Scientist: A valine on one of the target's strands lies beneath the nanobody's CDR1 and CDR3. The target is a Phage-Barnase-EndoU-ColicinE5/D-RelE like nuclease 2 domain-containing protein from Chloroflexota, possibly just one domain of it.

Target: MVLNEGDGPRRFVDERGNEVRLSDERLRHILRRHPEMAFQAHRFAETLAEPDAIAPSRSRPAVRLYYRLYPDLRGRNRYVCIVVKQERGYSFILTAYLDRRIKEE

Starting nanobody: EVQVVESGGGLVQPGGSLRLSCAASGFTISFRNIFVGWYRQAPGNQHERVAIINTGGGAFYPDSVKGRFTISRDNAKNTGYLQMNSLKSEDTAVYYCATIDSYGAVGAEYYWGQGTQVTVSS

Predicted starting complex, target first:
């Protein structure tokens, strides 16, 4: 049984049911680097659980990029991309941003 | 109020089969948007996930049960199932169903049943 203390980091599940964590520090980093995500944080759960694609990172073999298209977003950047580092026991979000297409990083 | 009720446990000989059921109710979103997972715990051990099925029907298993256990779901009945074949003494445990609302406002929300005992006795 996974115990949630309520004050800890947000805990999501990916499409395989694996735990993916988002710390407060990582959320602050995302919003500083990618301010367009300020109104998209509610989409982390959906993008991880039901991605349209999961791409490998070109340079970091423990990293996967989860993409989901949101056709209602304005402009050309209508994919949410969540960058996840896989660790033993759990994974965590490194960063997230809006993108115009699915691409490898 | 979310309720999760397991059934189908019992005593079985090695090599036998059991089918567990997980009846769920009370979700504010459709059951099709819920993951179903089966976990087990033997005395003195931590919980081990033995199966999970996602919203799209993709199923995943650890090596210890792969090929012997099959998870399935019936979204119309709000029910998940675990078919356990070729049972071994090391499968003896309390089996818990978890339903996982992956769209929870602060992350995933887990709802657990009370468990059903499976005993494989030689």
């Amino acid at each position: 049984m996974v115990l949630n203390e309520g004050d800890g980091p947000r805990r999501f599940v990916d499409e395989r049911g694996n735990e993916v964590r988002l710390s407060d520090e990582r959320l602050r980093h995302i919003l500083r680097r990618h301010p367009e995500m300020a109104f998209q944080a509610h989409r982390f759960a959906e993008t991880l659980a039901e991605p349209d694609a999961i791409a490998p990172s070109r340079s970091r073999p423990a990293v996967r990029l989860y993409y989901r298209l949101y056709p209602d977003l304005r402009g050309r950047n209508r994919y949410v991309c969540i960058v996840v580092k896989q660790e033993r026991g759990y994974s965590f979000i490194l960063t997230a941003y809006l993108d115009r297409r699915i691409k490898e990083e | 109020e979310v309720q999760v009720v397991e059934s189908g446990g019992g005593l079985v000989q090695p090599g036998g089969s059991l089918r567990l059921s997980c009846a769920a109710s009370g979700f504010t979103i459709s059951f099709r948007n819920i993951f179903v997972g089966w976990y087990r715990q033997a005395p003195g051990n931590q919980h081990e996930r033995v199966a999970i099925i996602n919203t799209g029907g993709g199923a995943f298993y650890p090596d210890s049960v792969k090929g012997r256990f099959t998870i399935s779901r019936d979204n119309a009945k709000n029910t998940g199932y675990l078919q356990m074949n070729s049972l071994k003494s090391e499968d003896t445990a309390v089996y818990y169903c978890a339903t996982i609302d992956s769209y929870g406002a602060v992350g995933a929300e887990y709802y657990w049943g009370q468990g059903t005992q499976v005993t494989v006795s030689s």

Colleague: All structures and binding outcomes here are computed, not measured. Numbering runs sequentially along each chain, without an antibody scheme. Each mutation is made in the parent, the best nanobody so far.

Scientist: What does F35W do in CDR1?

Colleague: Predicted binding is greatly reduced. Phe35 rests against target Val13, Asp14, Glu15, Gly17 and Ala49, while the tryptophan variant has no reliable placement. The larger ring probably doesn't fit, and the parent stays.

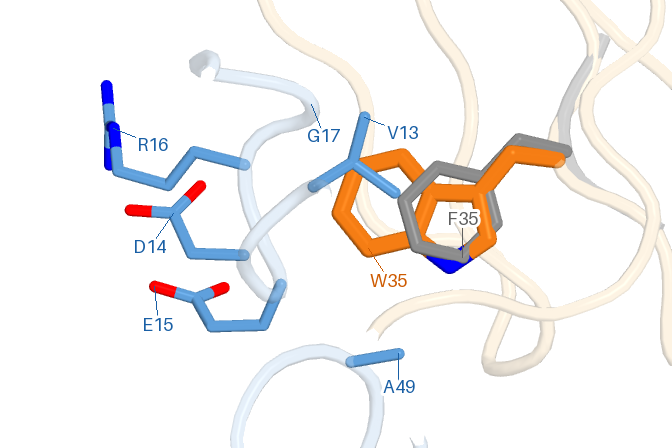
F35W laid onto the parent's pose near target Val13 through Gly17 and Ala49, with the old side chain gray, the new one orange and target residues blue. The close-ups each come from a single predicted structure, whose polar contacts are dashed; the text counts only contacts that most of the models share.

Scientist: And I100N, in CDR3?

Colleague: It ranks far worse. Ile100 touches target Val13, and with asparagine the binding arrangement becomes uncertain. A polar amide is presumably a poor partner for valine's methyl groups.

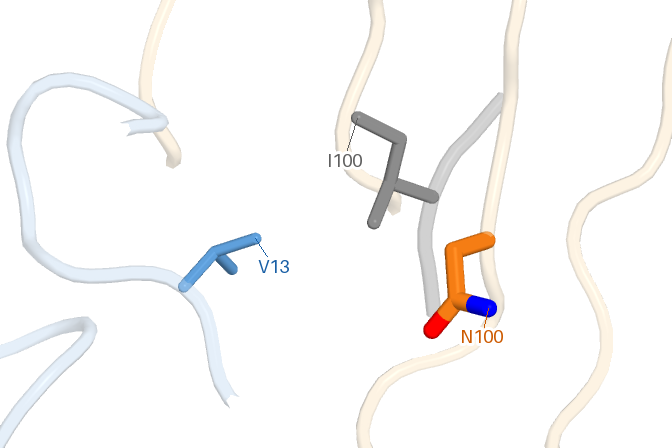
I100N laid onto the parent's pose, with target Val13.

Scientist: How does F60W fare in CDR2?

Colleague: It is predicted to be very damaging. Phe60 lies against target Arg16, but the variant cannot be placed with confidence. Aromatic rings often pair well with arginine, so tryptophan's size or shape may be the trouble.

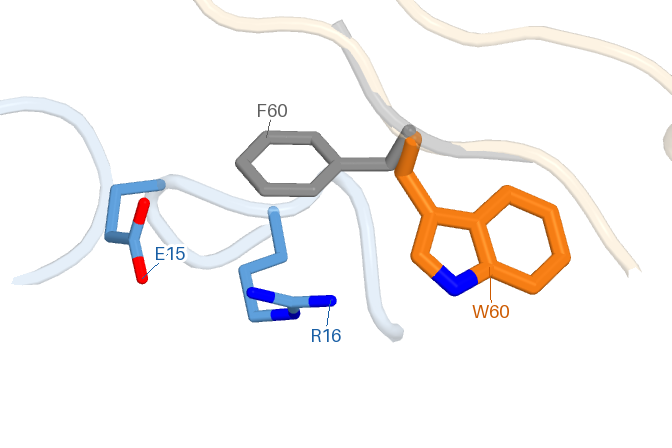
F60W laid onto the parent's pose, with target Glu15 and Arg16.

Scientist: What about G107V, in CDR3?

Colleague: That ranks worse. Gly107 only grazes target Arg11 and Phe12, and valine leaves the pose in doubt. The loop may need glycine's small size or backbone freedom.

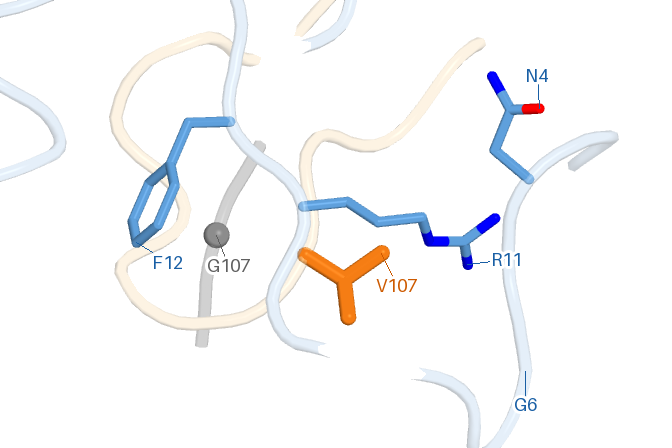
G107V with target Asn4, Gly6, Arg11 and Phe12.

Scientist: What follows from S102P, in the same loop?

Colleague: Predicted binding is improved, and this becomes the parent. Ser102 merely brushes target Val13, Ala45 and Ala49, whereas Pro102 settles against Ala49 on the helix. Its nonpolar ring may suit alanine and steady the loop. Meanwhile, binder Phe35 loses its contact with target Gly17, as does binder Ile100 with target Val13.

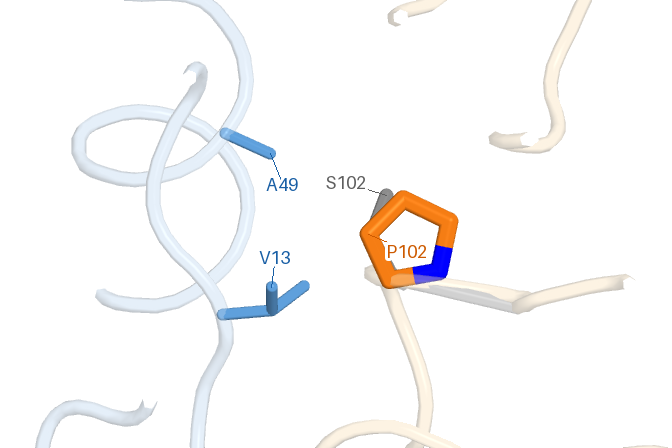
S102P with target Val13 and Ala49.

Scientist: And Y110V, further along CDR3?

Colleague: It is expected to reduce affinity sharply. Tyr110 makes only glancing contact with target Leu3 and Val13, yet the valine variant has no dependable pose. Those contacts don't explain so large a loss.

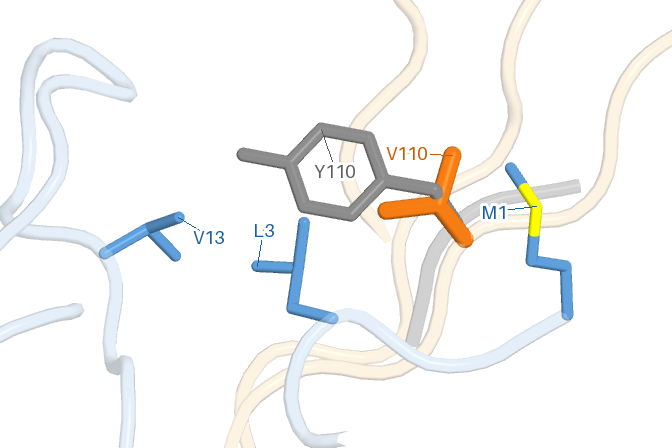
Y110V with target Met1, Leu3 and Val13.

Scientist: How does the round with A108P in CDR3 go?

Colleague: It ranks better and is carried forward. Ala108 touches target Phe12 and Val13, and its backbone hydrogen-bonds to that of target Arg11. Proline, which has no backbone NH, loses the bond but nestles against Arg11, Phe12 and Val13. Packing or loop rigidity may outweigh the loss. Target Gly17 also regains contact with binder Phe35 and loses it with binder Ile52.

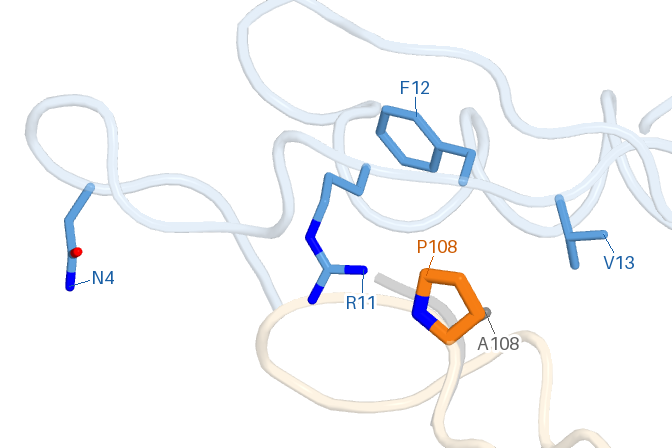
A108P with target Asn4, Arg11, Phe12 and Val13.

Scientist: What does G104S do in that loop?

Colleague: It is predicted to be harmful, so glycine stays. Either residue only skims target Pro9, and binder Tyr103 even gains packing against target Glu50. The contacts leave this result unexplained.

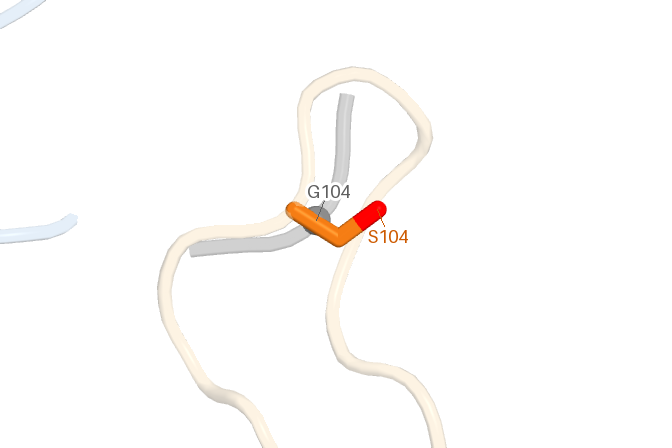
G104S, with no target residue close enough to draw.

Scientist: Back in CDR2, what about F60Y?

Colleague: Predicted binding is essentially unchanged, and the parent keeps Phe60. Phenylalanine here touches target Glu15 and Arg16, while tyrosine retains only Arg16. Given the tryptophan result, a single ring against the arginine seems to fit best.

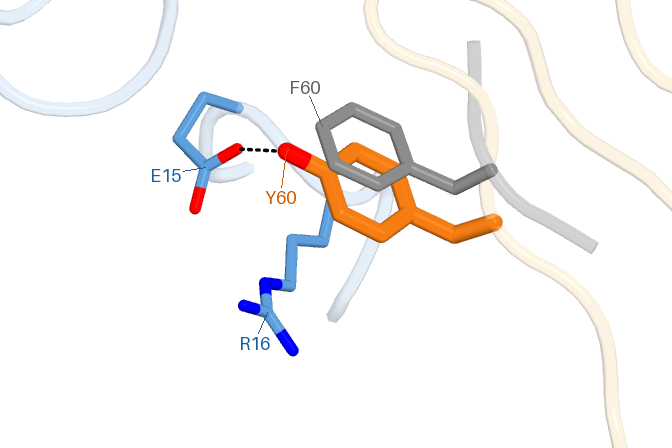
F60Y with target Glu15 and Arg16.

Scientist: How does P108L compare, in CDR3?

Colleague: It ranks worse. Leucine still covers target Arg11, Phe12 and Val13, and restores both the backbone bond to Arg11 and binder Ile52's contact with target Gly17. Contacts alone therefore don't explain proline's advantage, which may come from shaping the loop.

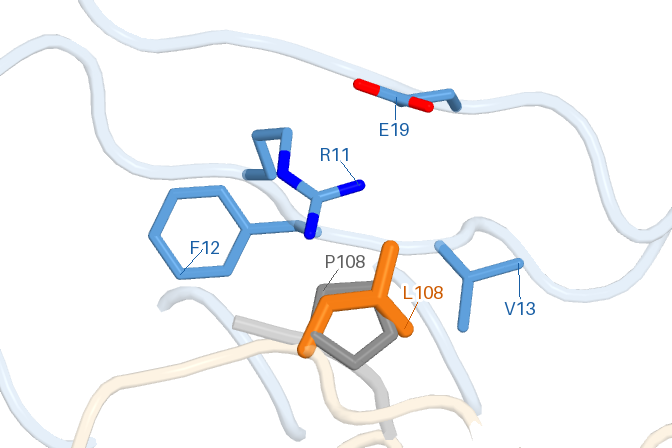
P108L with target Arg11, Phe12, Val13 and Glu19.

Scientist: And T55N, in CDR2?

Colleague: It is predicted to be tolerated, with no gain, so Thr55 stays. Both side chains touch target Glu50 and hydrogen-bond to it, suggesting that either small donor serves this carboxylate.

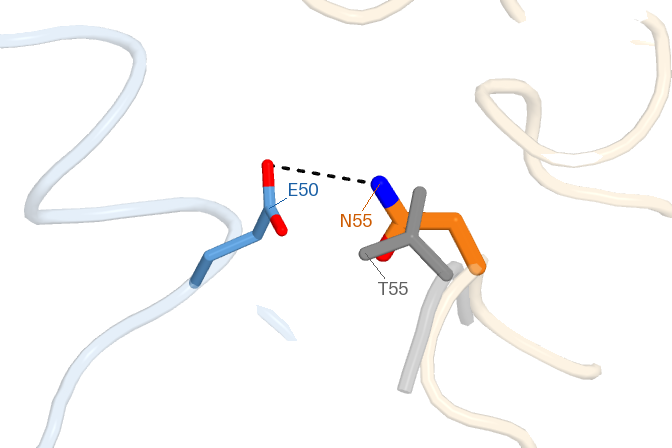
T55N with target Glu50.

Scientist: What happens with Y103F in CDR3?

Colleague: It ranks about the same, and the parent stands. Tyr103 lies across target Ala45, Glu46 and Ala49 and hydrogen-bonds to Glu50. Phenylalanine keeps that packing and simply leans on Glu50, so the hydroxyl appears dispensable.

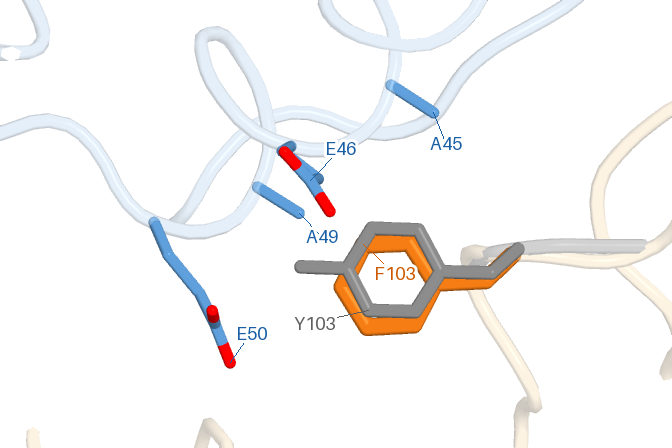
Y103F with target Ala45, Glu46, Ala49 and Glu50.

Scientist: What about F35A, in CDR1?

Colleague: Predicted binding is greatly reduced. The parent's Phe35 meets target Glu15, Gly17 and Ala49. With alanine the nanobody sits differently, and Ala35 hardly reaches target Asp52. Since tryptophan also fares badly, phenylalanine seems well sized to span strand and helix.

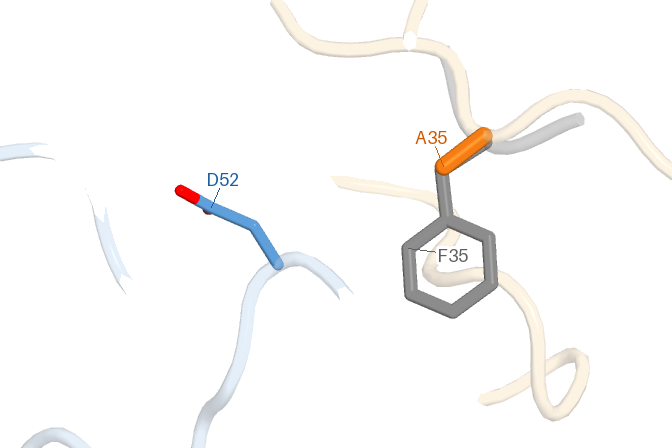
F35A with the old binder laid onto the new pose, near target Asp52.

Scientist: And N33R, also in CDR1?

Colleague: It is expected to enhance affinity and joins the parent. Asn33 has no lasting target contact, whereas Arg33 forms salt bridges with target Glu46 and Glu50. That attraction apparently outweighs repulsion from nearby target Arg68. Binder Pro102 also gains contact with target Val13.

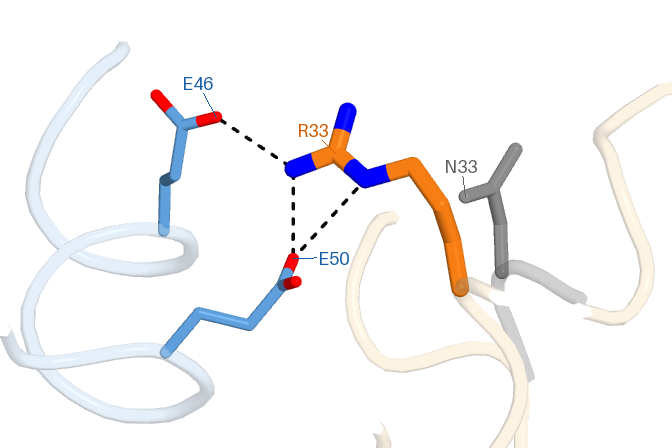
N33R with target Glu46 and Glu50.

Scientist: How does Y103H fare in CDR3?

Colleague: It is predicted to be damaging. Histidine keeps the hydrogen bond to target Glu50 and the contact with Glu46, but loses Ala45 and Ala49, and binder Pro102 slips off target Val13. Together with Y103F, this suggests that covering the helix's alanines matters more than the bond.

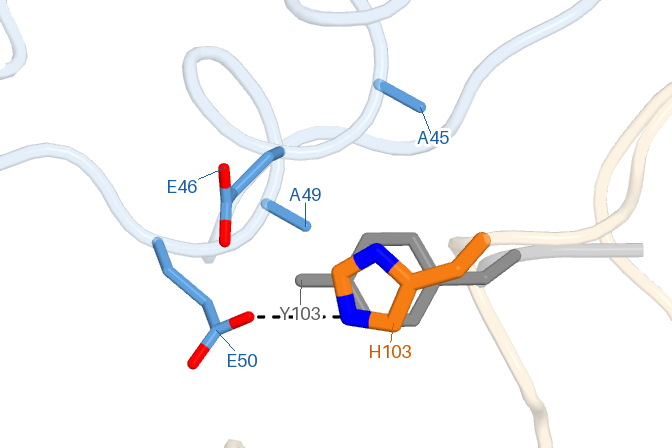
Y103H with target Ala45, Glu46, Ala49 and Glu50.

Scientist: What does G107L do in that loop?

Colleague: It ranks far worse. Gly107 lightly touches target Pro9 and Arg11. Leucine only brushes Arg11, and binder Pro102 loses target Val13. As with valine, adding a bulky side chain may distort the loop.

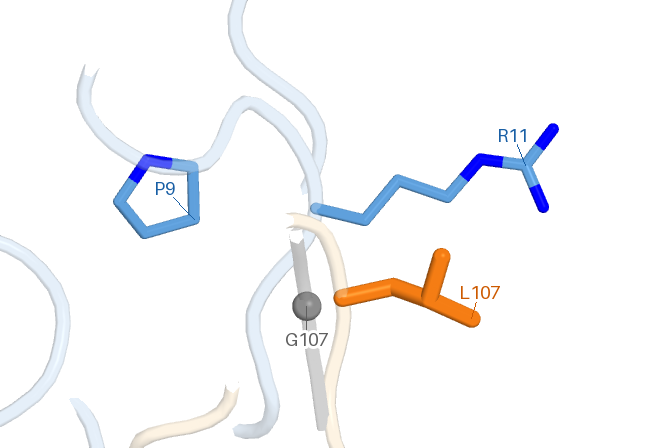
G107L with target Pro9 and Arg11.

Scientist: Which design ranks best overall?

Colleague: The one carrying N33R/S102P/A108P. It ranks far better than the start, and its interface is predicted with confidence.

Its sequence: EVQVVESGGGLVQPGGSLRLSCAASGFTISFRRIFVGWYRQAPGNQHERVAIINTGGGAFYPDSVKGRFTISRDNAKNTGYLQMNSLKSEDTAVYYCATIDPYGAVGPEYYWGQGTQVTVSS

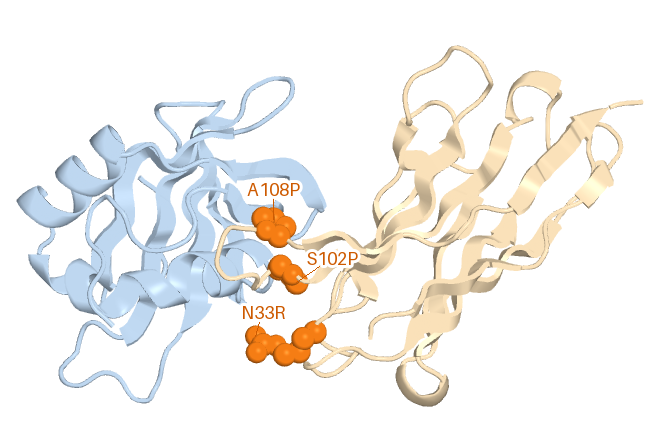
The whole final complex, with the target pale blue, the binder pale orange and the side chains of N33R/S102P/A108P as orange spheres.

Scientist: So what does this target want from a binder?

Colleague: On the helix side, the predictions favor arginine at binder position 33 for target Glu46 and Glu50, a small hydrogen-bond donor at 55 for Glu50, and tyrosine or phenylalanine at 103 over Ala45 and Ala49. Binder Phe35 and Pro102 link that helix to the strand region.

Along the strands and their turn, they favor proline at 108 against target Arg11 through Val13, and phenylalanine or tyrosine at 60 against target Arg16. Binder Asn54 and framework Arg49 hydrogen-bond to the target backbone from Glu15 to Gly17, though no round tests them.

The predictions also favor keeping the binder's Ile100, Gly104, Gly107 and Tyr110, despite their sparse contacts. They argue against tryptophan at 35 or 60, alanine at 35, histidine at 103, bulk at 107, and trading Pro108 for leucine, even though that restores a hydrogen bond.